# A Nanobody Against a PilZ Domain-Containing Protein

The target is a PilZ domain-containing protein from Rhodospirillaceae, possibly one domain of a longer chain.

Target sequence: MNLTISGREPRRWSRQTCGSEGVLASEAGEVPVTMLDASRGGFKLRFTPDPLALGMLTPLPRDLHVITASQQIYPSTVLWIKDGLAGCRFYQHQSLDDIAILMTSPFRLQPLDMPV

Starting nanobody sequence: QVQLVESGGGLVQAGDSLRLSCAASGRTDDLLAMAWFRQAPGKEREFVAAILLFSGRTYYADSVRGRFTISKDNAKNTVNLRMNSLKSEDTAIYYCAAVSIYNLRLTRSTSSFDYWGQGTQVTVSS

Folding the sequences together gives this model.
């Protein structure tokens, strides 16, 4: 008689609840991105590092707008990129309410440049 | 509302250097970028240089790249244009321009800019 309790590992939920889905978009096209976390001063993005995405996020530092579905605009700068992650800083510190919106709602990133 | 005031224009000889300044006042915390444009007699107003105020990233017309330098003074909401190796074709009225952080289509066109100064004359004699 073998009395064995099934060893089912409980799922670990350390940081999986972070992230809202958005798009990084320009005249060249659109790629999906995820906002992994955000604070009053900045946020972190995850993206697939293909040439389209890298072209929109570089050269560093790269200014961009974060735009919500309600058309709120958060000017920001991409400061670093590593392994499909990007670290970004807001021009101005944001309220906690705005951070909550960014972390729970769809958003759009629009890179800034000055084409001719 | 934002007000832009240019200074530093004048008459110089070819090869000289000159420094233009643009002081911004009013609701300047809503500005995304500042730029210089110029207009020679009989020509359209053309882009010279711009700076994104937060990152400091700069842009130049090909005709001035390497000779002109745009910079900002963080403490004074002032943008400067240092013009070296001036040529007679640099003779123009130089205009300061600025654009709001809410501008979703930023280009080097005059139509992208929300605020304008009255201009300062630069004359380069040979």

The structures and binding effects described here are all computed, and however plausible they look, none has been measured.

## L106M and R108W

This variant changed two CDR3 residues of the starting design, the first lead: L106 became M and R108 became W. Together the changes were predicted to be harmful, and the lead stayed as it was. In the lead, the binder's L106 packed against the target's M114. R108 lay along M114 and V116, its side chain hydrogen-bonded to the backbone of M114, while its own backbone paired with that of P115. The variant gave no reliable modelled pose, so its new contacts cannot be read. Tryptophan is bulky and lacks arginine's charge, which may have hurt here, but with two changes made at once neither can be blamed alone.

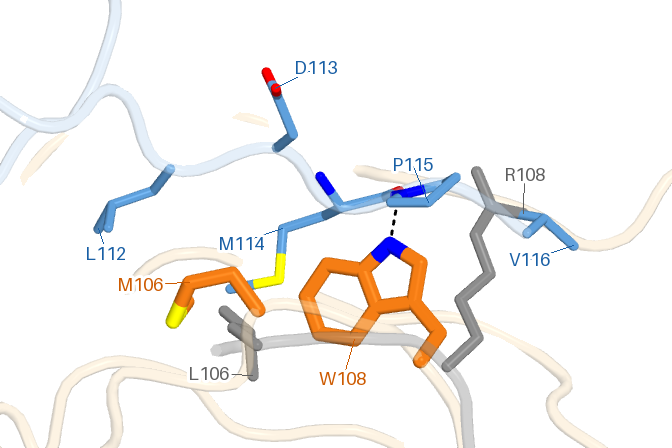
Close-up of L106M and R108W near target residues L112, D113, M114, P115 and V116, with the old side chains in gray, the new ones in orange and the target in blue. Each close-up shows one of several predicted models, with close polar atoms joined by dashes; a bond that most other predictions lack is treated as absent in the text.

## F54M

Here F54, in CDR2, became M. The change was predicted to be harmless, with binding about level with the current lead, so it was not carried forward. F54 had rested on the target's T77, R89 and Y91. M54 kept T77 and Y91 but lost R89. Elsewhere in the binder, R57 lost its hydrogen bond to the backbone of the target's P59, and L104 no longer packed on H65. Methionine is also hydrophobic and reasonably large, which may be why so little changed in the prediction.

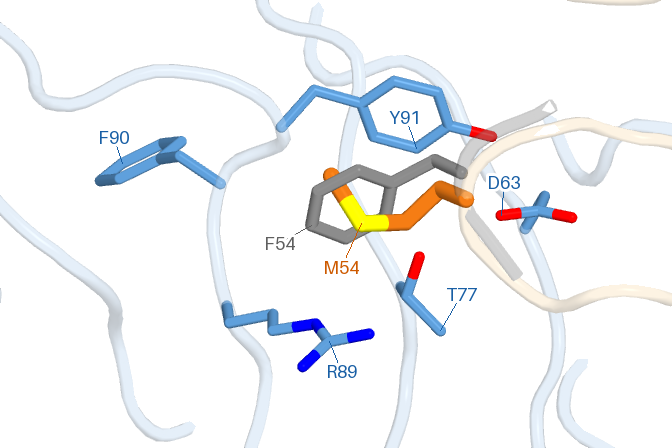
Close-up of F54M near target residues D63, T77, R89, F90 and Y91.

## F54L

The same CDR2 residue, F54, was next changed to L. Again the effect was predicted to be neutral, and the lead was unchanged. L54 held on to the target's T77 and Y91 and, like methionine, gave up R89. In CDR3, the binder's T107 lost its packing on P115. Leucine keeps the hydrophobic character of phenylalanine without the ring, so an aromatic side chain does not seem essential at this position.

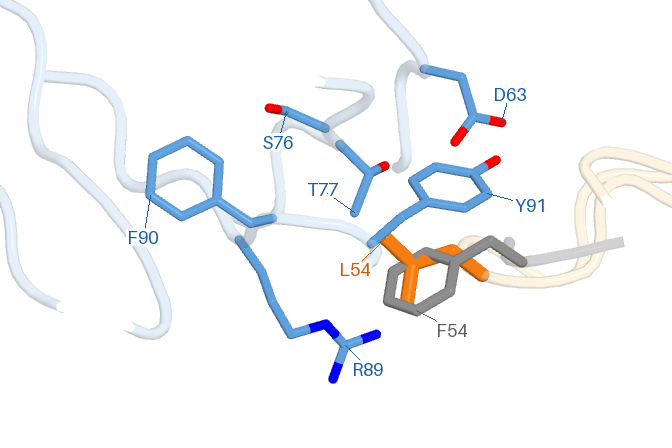
Close-up of F54L near target residues D63, S76, T77, R89, F90 and Y91.

## I101M and R108Q

This variant carried two CDR3 changes, I101 to M and R108 to Q. The pair was predicted to be helpful, by a clear margin, and it became the current lead. I101 had packed on the target's P75 while its backbone hydrogen-bonded to H65. M101 kept both contacts and also reached Y91 and Q92. Q108 preserved what R108 had done: the side-chain hydrogen bond to the backbone of M114, the backbone pairing with P115, and the packing on M114 and V116. It added packing on P115. Methionine's longer, unbranched side chain may explain the wider reach at 101, and glutamine shows that the hydrogen bond at 108 does not need a positive charge. How the predicted gain divides between the two changes is unknown.

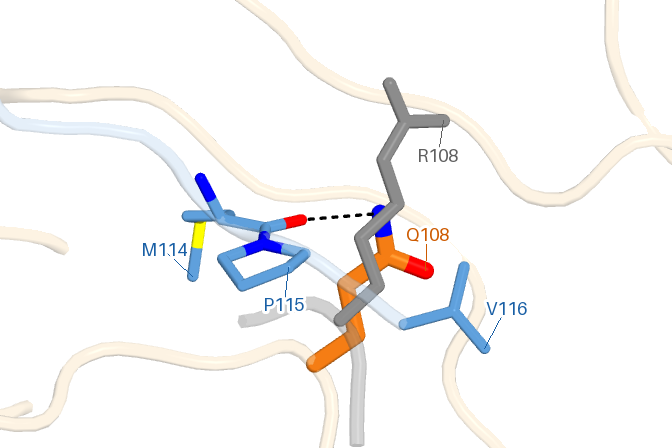
Close-up of R108Q near target residues M114, P115 and V116.

## L32W

In CDR1, L32 became W. This was predicted to be strongly harmful, and the lead carrying M101 and Q108 was kept. The binder's L32 packed on the target's Y91 and L112, a small hydrophobic contact. With W32 the model settled on no dependable pose, so what replaced that contact is unknown. Tryptophan is hydrophobic too, so loss of greasy character is an unlikely cause. Its much greater size is the likelier problem, if the space beside Y91 and L112 is limited.

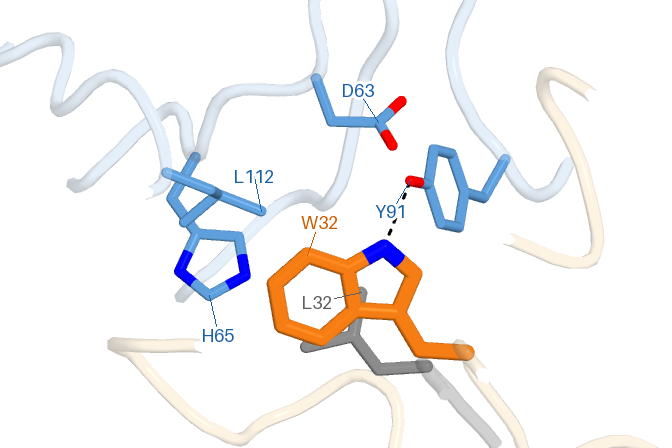
Close-up of L32W near target residues D63, H65, Y91 and L112.

## F54Y

Position 54 in CDR2 was changed again, this time from F to Y. The variant was predicted to be harmless, no better or worse than the current lead, and F54 stayed. Y54 kept only the packing on the target's Y91, without the earlier contacts to T77 and R89. Meanwhile F47, a framework residue of the binder, came to rest on M114. Tyrosine retains the aromatic ring and adds a polar group, but no new hydrogen bond to the target appeared, which fits the flat result.

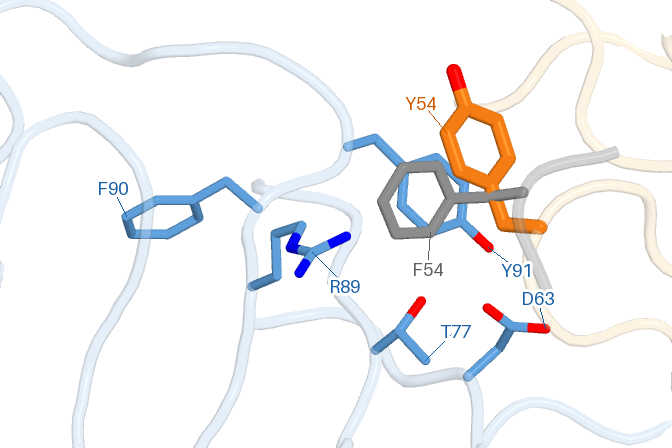
Close-up of F54Y near target residues D63, T77, R89, F90 and Y91.

## L106N

L106, in CDR3, was changed alone, to N. The change was predicted to be severely harmful and was dropped. In the current lead, L106 packed on the target's M114, one hydrophobic side chain against another. The variant produced no trustworthy pose, so its contacts cannot be compared. Asparagine is polar and poorly suited to sit against methionine, which is probably at least part of the cost.

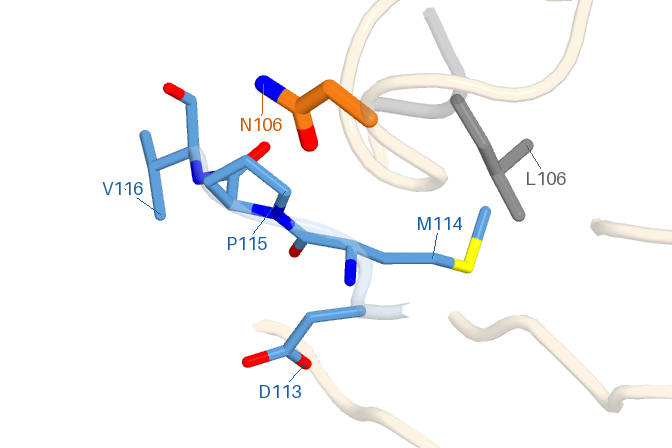
Close-up of L106N, laid onto the earlier design's pose, near target residues D113, M114, P115 and V116.

## F54R

At position 54 in CDR2, F was replaced by R. This change was predicted to be helpful, plainly so, and R54 joined the current lead. F54 had touched the target's T77, R89 and Y91. R54 packed on Y91 alone, but its side chain also hydrogen-bonded to the backbone of Y91. The binder's F47 gained packing on M114, while R57 lost its packing on P59. Arginine is long and polar, so a likely reason is that it pairs packing with a hydrogen bond that phenylalanine, methionine and leucine cannot make and that tyrosine did not make in its model.

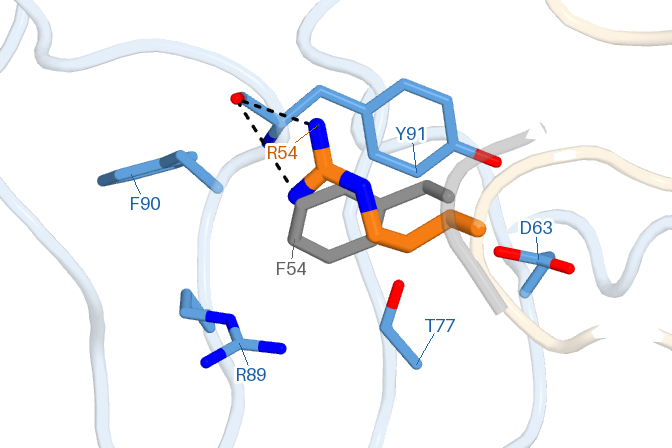
Close-up of F54R near target residues D63, T77, R89, F90 and Y91.

## R54N and R57L

Two CDR2 residues changed together: R54 became N and R57 became L. The combination was predicted to be harmful, and both arginines were retained. N54 still packed on the target's Y91 and hydrogen-bonded to T77 and R89, in place of R54's bond to the backbone of Y91. R57 had stood near the target's R62, a like charge; L57 removed that charge but made only a faint contact with P61. In CDR1, the binder's D30 lost its hydrogen bond to Q92. New hydrogen bonds and relief from a like charge therefore did not add up to a predicted gain, and the pair does not show which change did the damage.

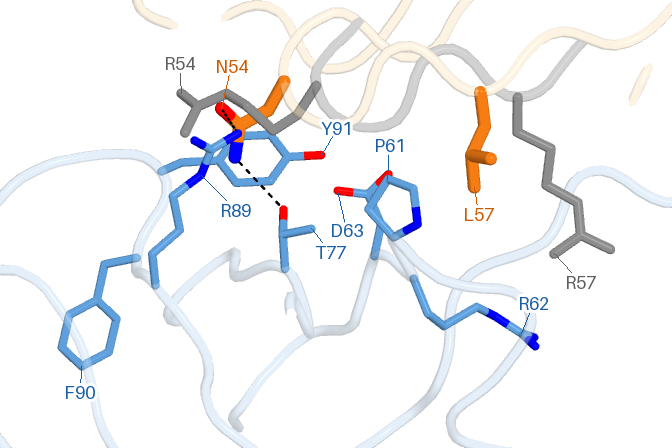
Close-up of R54N and R57L near target residues P61, R62, D63, T77, R89, F90 and Y91.

## L106I

L106 in CDR3 was next changed to I. Despite the close chemical likeness, the variant was predicted to be severely harmful, and L106 remained. The contact at stake was again the packing on the target's M114, and again no reliable pose emerged to show what took its place. Isoleucine is as hydrophobic as leucine and of the same size, so polarity cannot be the whole explanation at this position. The different branching of the side chain may matter, though the contacts cannot confirm it.

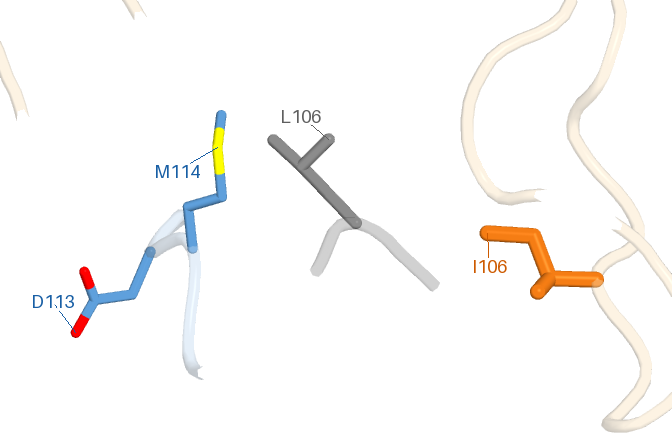
Close-up of L106I, laid onto the earlier design's pose, near target residues D113 and M114.

## Y102L

Y102, in CDR3, was changed to L. The change was predicted to be strongly harmful, so the lead did not move. Y102 packed on the target's I73 and P75, and L102 still touched both. The one recorded loss lay elsewhere, where the binder's D30 gave up its hydrogen bond to the target's Q92. Because the local contacts survived, they do not account for so large a predicted drop. Leucine lacks tyrosine's aromatic ring, which may be what this spot misses.

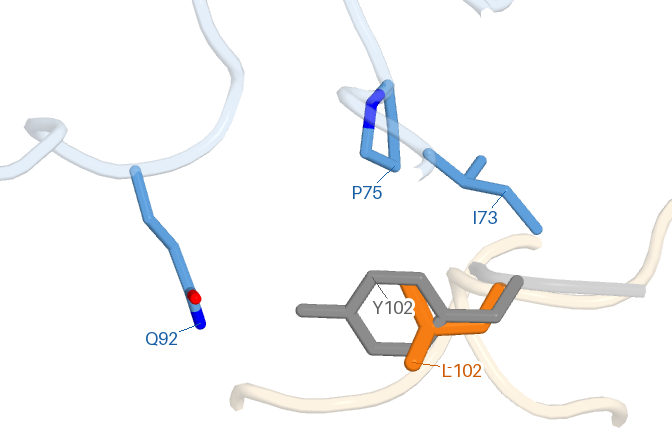
Close-up of Y102L near target residues I73, P75 and Q92.

## L52Y

L52, in CDR2, became Y. This was predicted to be helpful, a plain improvement, and Y52 was carried forward. In the current lead, L52 had made only slight contact with the target's D63 and M114. Y52 packed on D63, L112 and M114, and its side chain hydrogen-bonded to the backbone of D113. Nearby, the binder's R57 gained packing on P59 and R62. Tyrosine is larger than leucine and carries a polar group, so it can pack and hydrogen-bond at once, which probably suits this mixed surface.

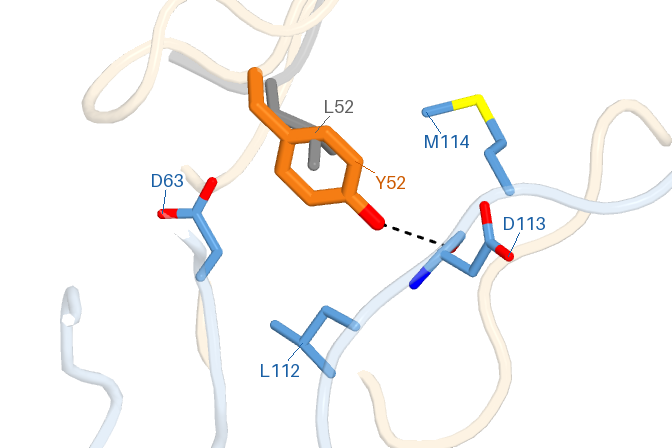
Close-up of L52Y near target residues D63, L112, D113 and M114.

## Y102R

Y102 in CDR3 was changed once more, to R. The variant was predicted to be strongly harmful, and Y102 stayed. Where tyrosine had packed on the target's I73 and P75, R102 managed only marginal contact with I73 and none with P75. Arginine is charged and has no aromatic ring, a likely mismatch for a patch formed by isoleucine and proline.

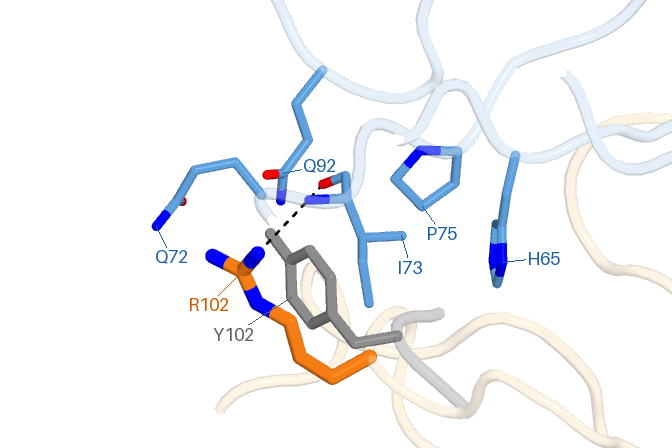
Close-up of Y102R near target residues H65, Q72, I73, P75 and Q92.

## R57K

In CDR2, R57 became K. The change was predicted to be harmless, roughly equal to the current lead, and R57 was kept. R57 packed on the target's P59 and R62 despite sharing a positive charge with R62. K57 lost that packing, and its own positive charge still sat close to R62. Since the charge was the same before and after, the level result suggests that the lost packing contributes little.

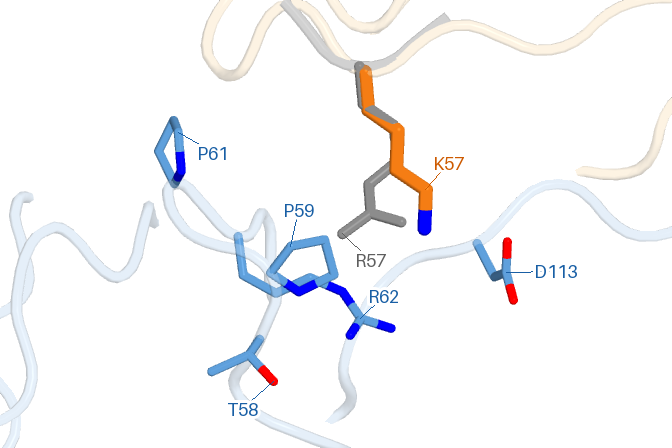
Close-up of R57K near target residues T58, P59, P61, R62 and D113.

## M101L

M101, in CDR3, was changed to L. This was predicted to be harmful, and methionine was retained. L101 kept every contact recorded for M101: the backbone hydrogen bond to the target's H65 and the packing on P75, Y91 and Q92. The contacts therefore do not explain the result. Leucine is shorter and less flexible than methionine, so a subtler difference in fit is possible, but that remains a guess.

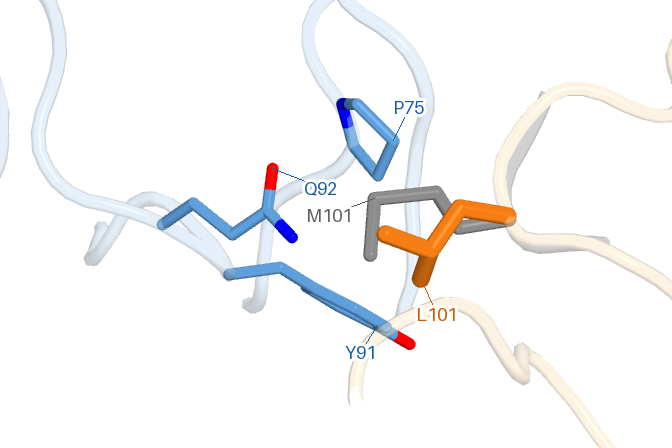
Close-up of M101L near target residues P75, Y91 and Q92.

## Q108T

Q108, in CDR3, became T. The variant was predicted to be severely harmful, and Q108 stayed in the lead. Q108 had hydrogen-bonded through its side chain to the backbone of the target's M114, paired backbone to backbone with P115, and packed on M114, P115 and V116. T108 kept only the packing on M114 and V116, and the neighboring T107 of the binder lost its hold on P115. Threonine is polar but much shorter than glutamine, which probably explains the missing side-chain bond.

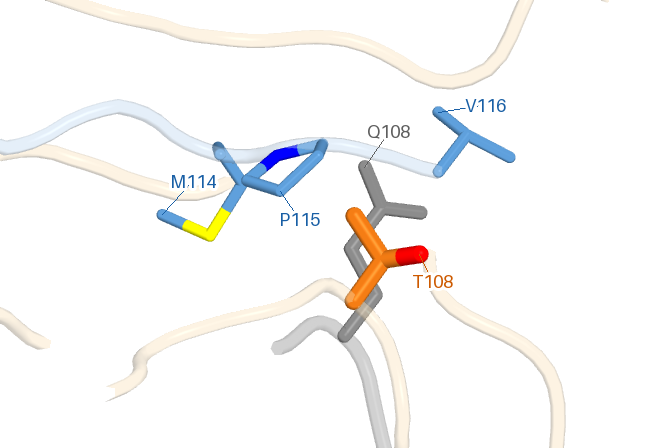
Close-up of Q108T near target residues M114, P115 and V116.

## S100N

S100, in CDR3 beside M101, was changed to N. The change was predicted to be helpful, by a plain margin, and N100 entered the lead. Neither S100 nor N100 made a lasting contact with the target, so the contacts offer no explanation. An indirect effect on the loop is conceivable, but nothing recorded demonstrates it.

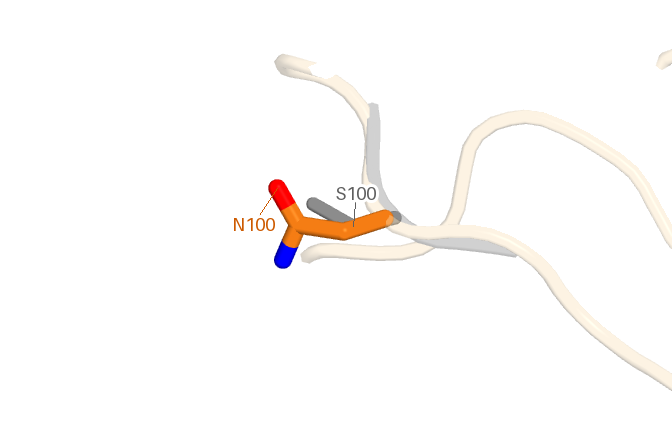
Close-up of S100N, where no target residue lies close enough to be drawn.

## The Resulting Design

The best design overall was this last lead, which carries L52Y, F54R, S100N, I101M and R108Q. It was predicted to bind far better than the starting nanobody.

Final nanobody sequence: QVQLVESGGGLVQAGDSLRLSCAASGRTDDLLAMAWFRQAPGKEREFVAAIYLRSGRTYYADSVRGRFTISKDNAKNTVNLRMNSLKSEDTAIYYCAAVNMYNLRLTQSTSSFDYWGQGTQVTVSS

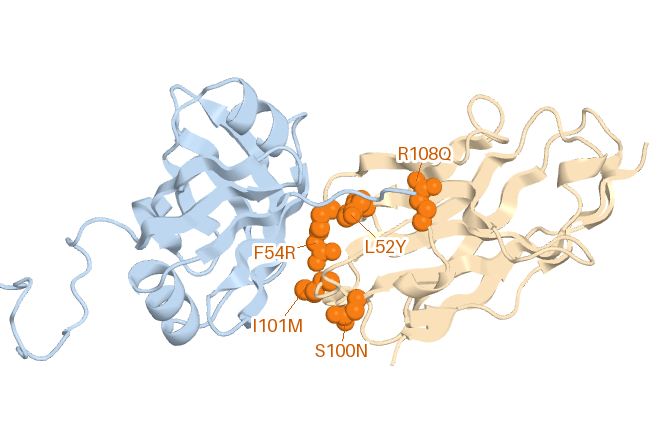
The whole final complex, with the target in pale blue, the binder in pale orange and the side chains that differ from the start shown as orange spheres.

## What This Target Wants from a Binder

The predictions favor a CDR3 that lies along the target's M114, P115 and V116. Position 106 wants leucine against M114: asparagine and even isoleucine were predicted to be very costly. Position 108 wants a side chain long enough to hydrogen-bond to the backbone of M114. Glutamine did this, whereas the shorter threonine did not; tryptophan fared badly only in company with L106M. Position 102 calls for tyrosine beside I73 and P75, not leucine or arginine. At 101, methionine was favored over leucine for reasons the contacts leave open, and its advantage over isoleucine was seen only together with R108Q.

In CDR2, position 52 favors tyrosine, which both packs and hydrogen-bonds near D113. Position 54 tolerates several hydrophobic side chains but favors arginine against Y91, although in the final model only the packing remains, not the hydrogen bond. Position 57 accepts arginine or lysine; leucine was tried only alongside R54N. In CDR1, position 32 favors leucine, and tryptophan is best avoided. The predicted benefit of asparagine at 100 is a reminder that a residue without target contacts can still matter.